Designing a minibinder for a Staphylococcus capitis tubby-like protein

The target is a tubby C-terminal domain-like protein from Staphylococcus capitis, possibly just one domain of it. Its site centres on a strand and a neighbouring helix that carries both acidic and hydrophobic side chains.

Target sequence: MNKPVKFTYDNEDYFIKKTSPETCTITNYENEKLSHWAKNEGQVSFHILDESSKPIEELLIILSHALMNKI

Starting binder, 91 residues: QKILKTYIINEKNKKIESYEKDDDKKYYFEFHFLSKGRELEARFIRYYDNGIKRGEIYLNSIGYYVEITEYDEDGELEESYKIYKIEDLLN

Every structure and every shift in binding here comes from computation, not experiment. Mutations are always in the binder, and each variant is built on and compared with the reference, the best design so far.

What do Ser35→Lys, Leu40→Ile and Tyr81→Lys do to the starting design? Predicted affinity is higher, and this variant becomes the reference. Unlike serine, Lys35 reaches the target, hydrogen bonding to its Asn69 backbone, while Ile40 packs more closely on target Ala66. Position 81 trades packing on target Tyr9 for a salt bridge with target Asp10. Any of the three may contribute.

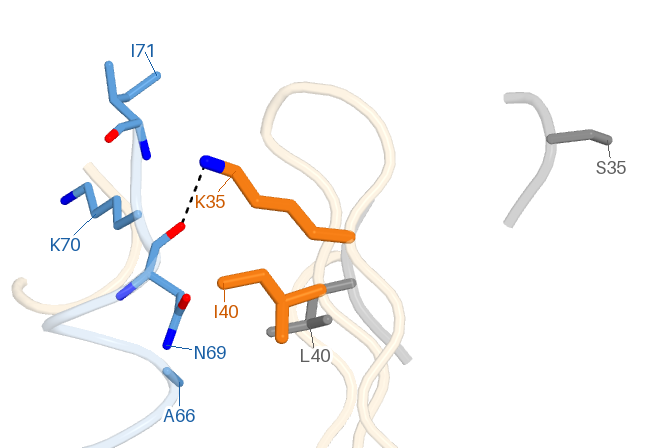
Ser35→Lys and Leu40→Ile near target Ala66 and Asn69, with old side chains gray, new ones orange and target residues blue. The close-ups each come from a single predicted structure, whose polar contacts are dashed; the discussion ignores those that don't recur across predictions.

How about Leu4→Ala, Lys5→Ile and Ile9→Tyr? Predicted binding is reduced, so the reference stands. The original residues pair backbone to backbone with target Ile48 and Val44. Those hydrogen bonds disappear, as does the Lys5 salt bridge to target Glu57, suggesting that the binder's first strand loosens.

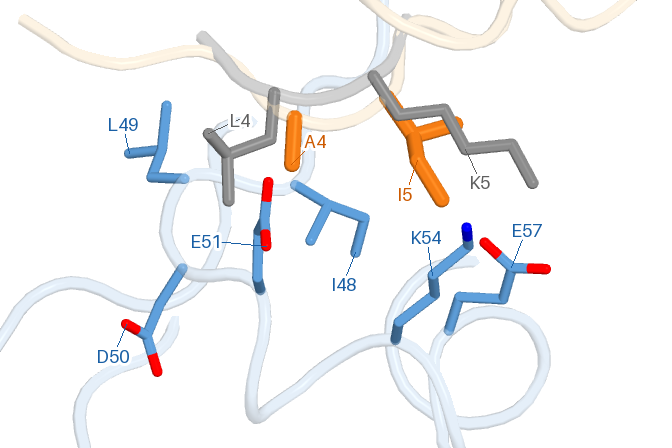
Leu4→Ala and Lys5→Ile beside target Ile48, Leu49 and Glu57.

What follows from Asp22→Glu, Tyr28→Glu and Phe44→Leu? Predicted binding is greatly improved, and all three carry forward. Positions 22 and 28 make no lasting contact, and Leu44 rests on target Glu58 and Ile61 as phenylalanine does. However, binder Phe29 now meets target Glu58, and binder Arg46 gains a salt bridge to target Glu57. The smaller leucine may let its neighbours settle against the helix.

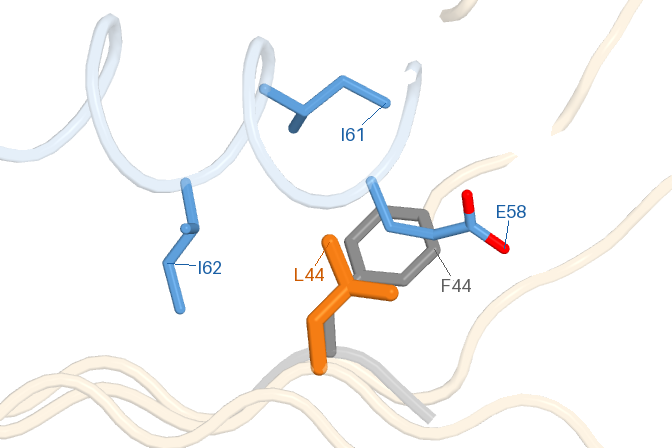
Phe44→Leu with target Glu58, Ile61 and Ile62.

And Lys35→Ser, Ile57→Met and Asp88→Tyr? Predicted affinity is much lower, and none is kept. Serine gives up the hydrogen bond to target Asn69, while Tyr88 reaches target Leu63 but loses a backbone hydrogen bond to target Lys70. Met57 keeps the same partners, so lost polar contacts seem the likelier cause.

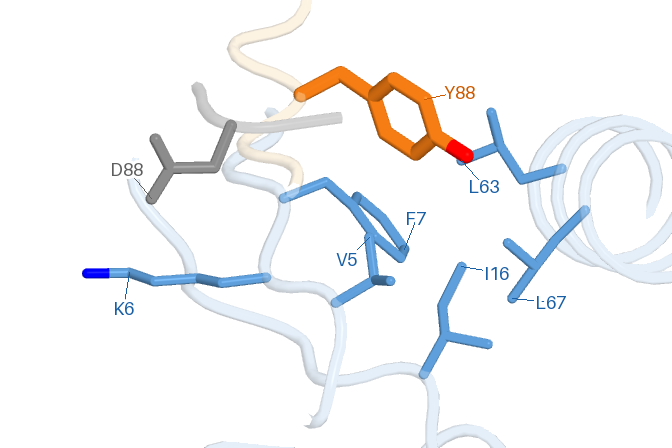
Asp88→Tyr among target Val5, Leu63 and Leu67.

What happens with Leu4→Ala, Phe33→Leu and Leu90→Gln? They are predicted to impair binding and are dropped. Ala4 retains strand pairing but no longer covers target Leu49, Asp50 or Lys54, and Leu33 loses target His65 and Ala66. Position 90 only grazes the target either way, so reduced packing probably explains the result.

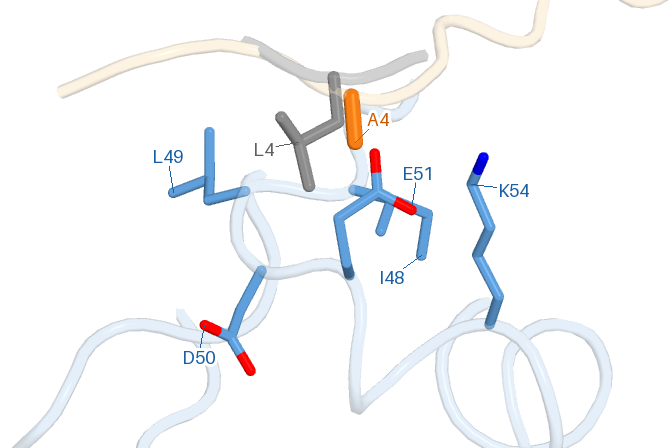
Leu4→Ala beside target Ile48, Glu51 and Lys54.

Where do Phe31→Lys, Arg46→Ser and Glu87→Ser lead? Predicted binding is sharply reduced, leaving the reference in place. Position 31 leaves target His65, Ser46 cannot form arginine's salt bridges to target Glu57 and Glu58, and the binder shifts. Position 87 has little contact to lose, which points toward the other two.

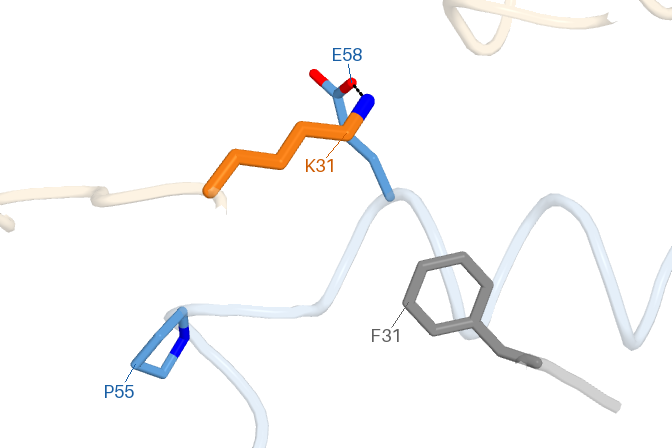
Phe31→Lys with target Pro55 and Glu58.

What of Val66→Ile, Ile68→Met and Asp88→Gln? Predicted binding is essentially unchanged, and the reference stays. Ile66 sits more firmly on target Leu59 and Leu63, and Met68 keeps target Tyr9, but Gln88 loses the hydrogen bond to target Lys70. Gains and losses may cancel.

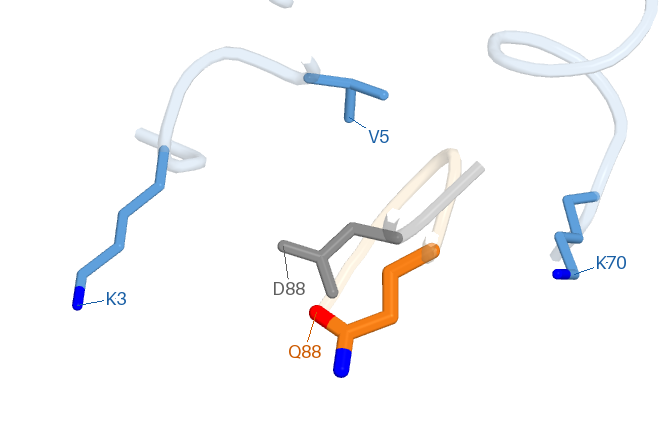
Asp88→Gln near target Lys3, Val5 and Lys70.

How do Ile9→Val, Gly37→Glu and Leu44→Lys fare? Predicted affinity is far lower, so they are set aside. Val9 loses target His65, and position 37 loses a faint contact. Lys44 forms a salt bridge with target Glu58 but leaves target Ile61, perhaps a poor exchange for hydrophobic packing.

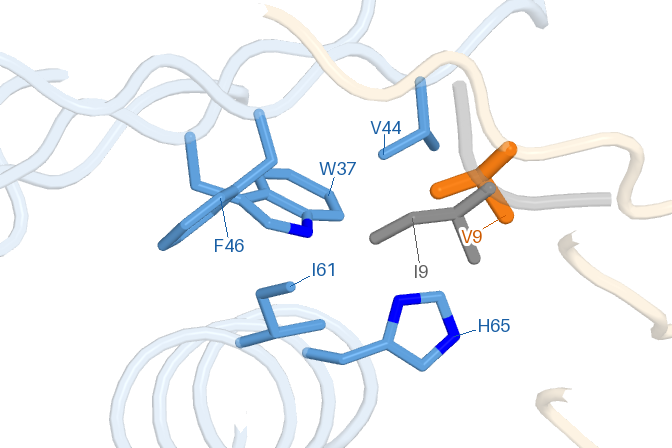
Ile9→Val among target Val44, Phe46 and His65.

What if Ile9→Val comes with Ile40→Leu and Leu89→Arg? This set is predicted to impair binding severely and is discarded. Val9 again loses target His65, and Leu40 leaves target Ala66 and Lys70. Arg89 abandons the patch formed by target Val5, Leu63 and Leu67, plausibly because a charge suits that oily surface poorly.

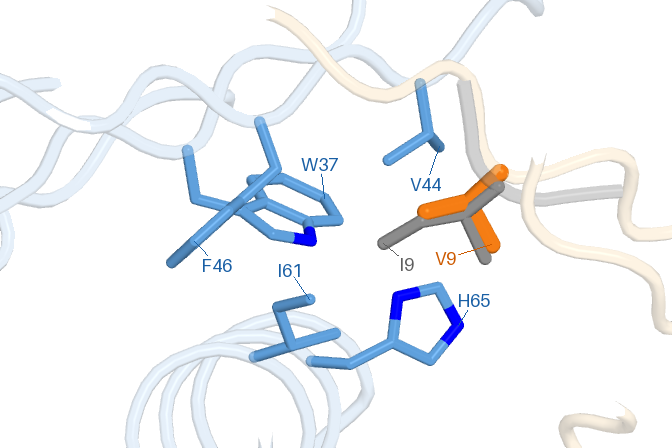
Ile9→Val with target Trp37, Val44 and His65.

What comes of Gln1→Asn, Arg38→Met and Glu87→Tyr? Predicted affinity is about the same, and the reference holds. Asn1 keeps target Lys33 while losing target Leu49, and the other positions surrender only glancing contacts. All three appear peripheral.

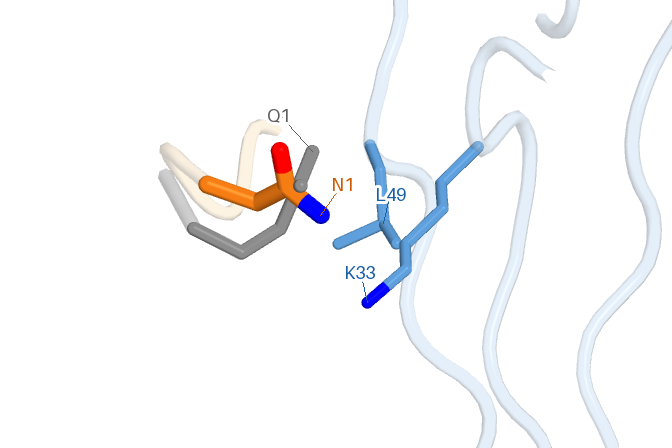
Gln1→Asn beside target Lys33 and Leu49.

How does the binder take Ile3→Leu, Glu11→Leu and Arg46→Leu? Predicted binding is strongly reduced, and the variant is dropped. Leu3 still lies on target His47, but Leu11 swaps a hydrogen bond to target His65 for packing on target Val44. Leu46 forfeits the salt bridges to the helix, again suggesting that positive charge matters there.

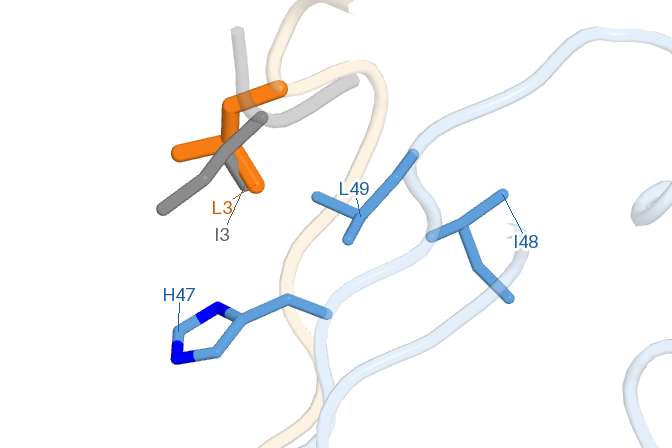
Ile3→Leu with target His47, Ile48 and Leu49.

What about Glu11→Ile, Gly37→Ala and Leu44→Gln? Predicted affinity is much lower, so nothing carries forward. The variant cannot be placed reliably on the target, leaving no new contacts to interpret. Polar glutamine may be a poor substitute for leucine against target Ile61.

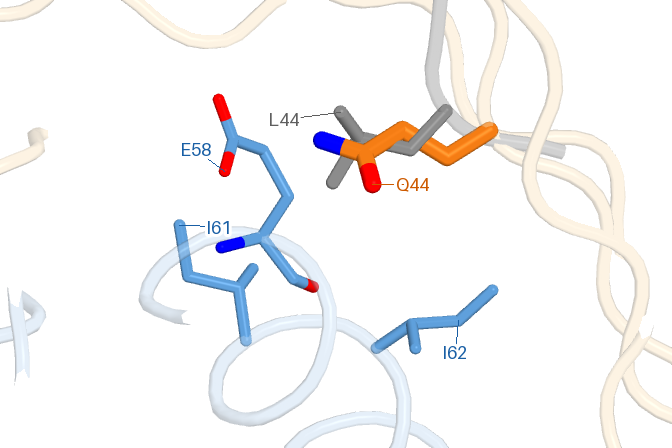
Leu44→Gln with target Glu58, Ile61 and Ile62.

And Thr6→Ile, Tyr7→Arg and Phe33→Tyr? Predicted binding is greatly reduced, and the reference remains. In the reference, Thr6 hydrogen bonds to target His47, Tyr7 lies against target Phe46 and Ile61, and Phe33 covers part of the helix. The variant's placement is too uncertain to show which of these suffers.

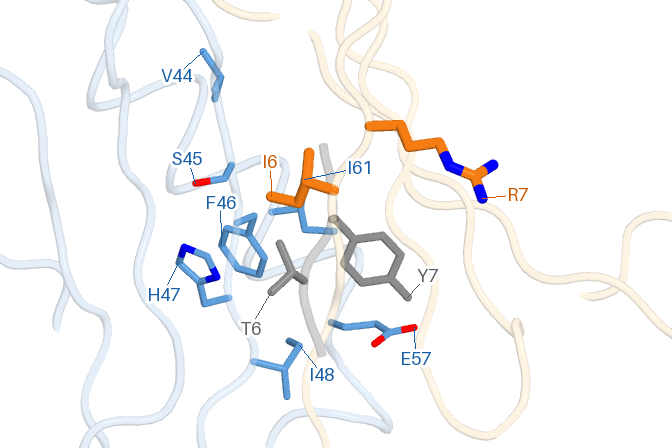
Thr6→Ile and Tyr7→Arg overlaid on the reference pose, near target Phe46, His47 and Glu57.

What do Thr6→Glu, Leu44→Phe and Lys81→Arg bring? They are predicted to impair binding heavily and are not kept. Positions 6 and 44 retain their partners, while Arg81 exchanges the salt bridge with target Asp10 for contact with target Tyr9. Binder Phe29 loses target Glu58, consistent with phenylalanine at 44 holding its neighbours away.

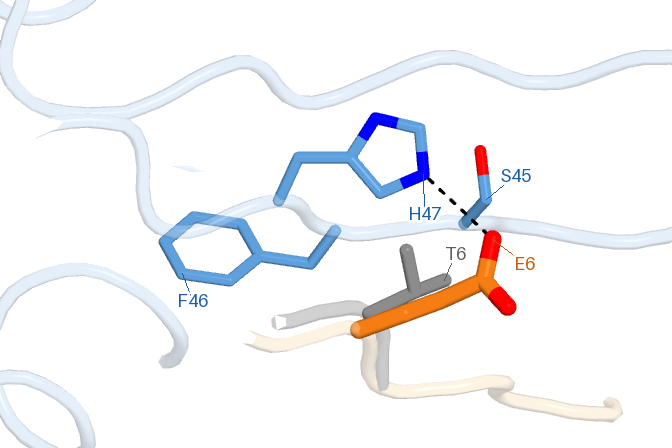
Thr6→Glu beside target Ser45, Phe46 and His47.

How do Tyr7→Phe, Glu11→Val and Lys35→Arg compare? Predicted binding is roughly unchanged, so the reference is retained. Phe7 preserves the ring packing and strand pairing, and Arg35 still bonds to the target's Asn69 backbone. Hydrogen bonds from position 7 to target Glu57 and from position 11 to target His65 vanish, so they may be dispensable.

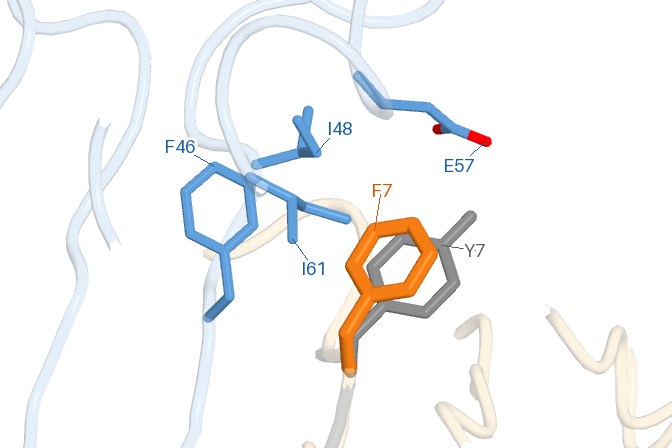
Tyr7→Phe among target Phe46, Glu57 and Ile61.

What results from Lys26→Ile, Glu39→Ser and Ile57→Thr? Predicted affinity is higher, making this the reference. Positions 26 and 39 stay clear of the target. Thr57 keeps target Glu58 and Ile62 but releases target Leu59, which binder Val66 now covers. These contacts do not clearly explain the gain.

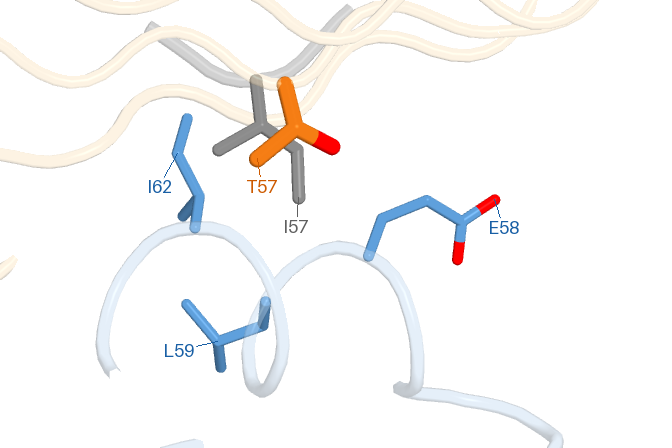
Ile57→Thr with target Glu58, Leu59 and Ile62.

This variant is the best overall, with predicted binding greatly improved over the start and a confidently modelled interface. It carries Asp22→Glu, Lys26→Ile, Tyr28→Glu, Ser35→Lys, Glu39→Ser, Leu40→Ile, Phe44→Leu, Ile57→Thr and Tyr81→Lys.

Final sequence: QKILKTYIINEKNKKIESYEKEDDKIYEFEFHFLKKGRSIEARLIRYYDNGIKRGETYLNSIGYYVEITEYDEDGELEESKKIYKIEDLLN

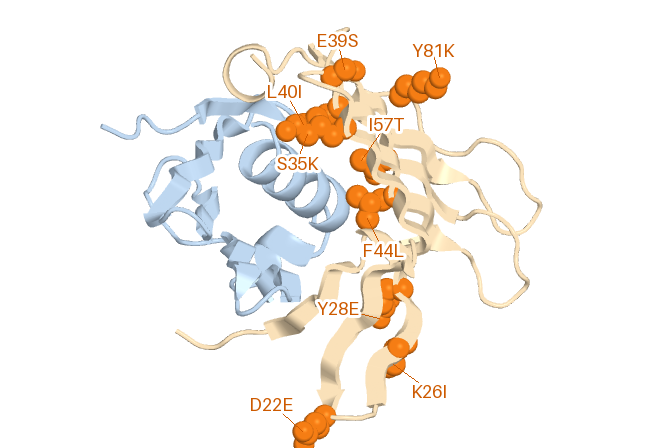
The final complex, with the target pale blue, the binder pale orange and mutated side chains as orange spheres.

What, then, does this target want? Because the mutations come in groups, single preferences remain inferences. The predictions favor a binder strand, positions 4 to 9, paired with target Val44 to Ile48, with leucine at 4, an aromatic ring at 7 and isoleucine at 9. Against the target helix they favor phenylalanines at 31 and 33, isoleucine at 40, leucines at 44 and 89, a long basic side chain at 35, and Arg46 facing target Glu57 and Glu58. They disfavor disrupting the strand pairing, shrinking positions 4 or 9, removing the charge at 46, adding one at 31 or 89, and making position 44 polar or aromatic.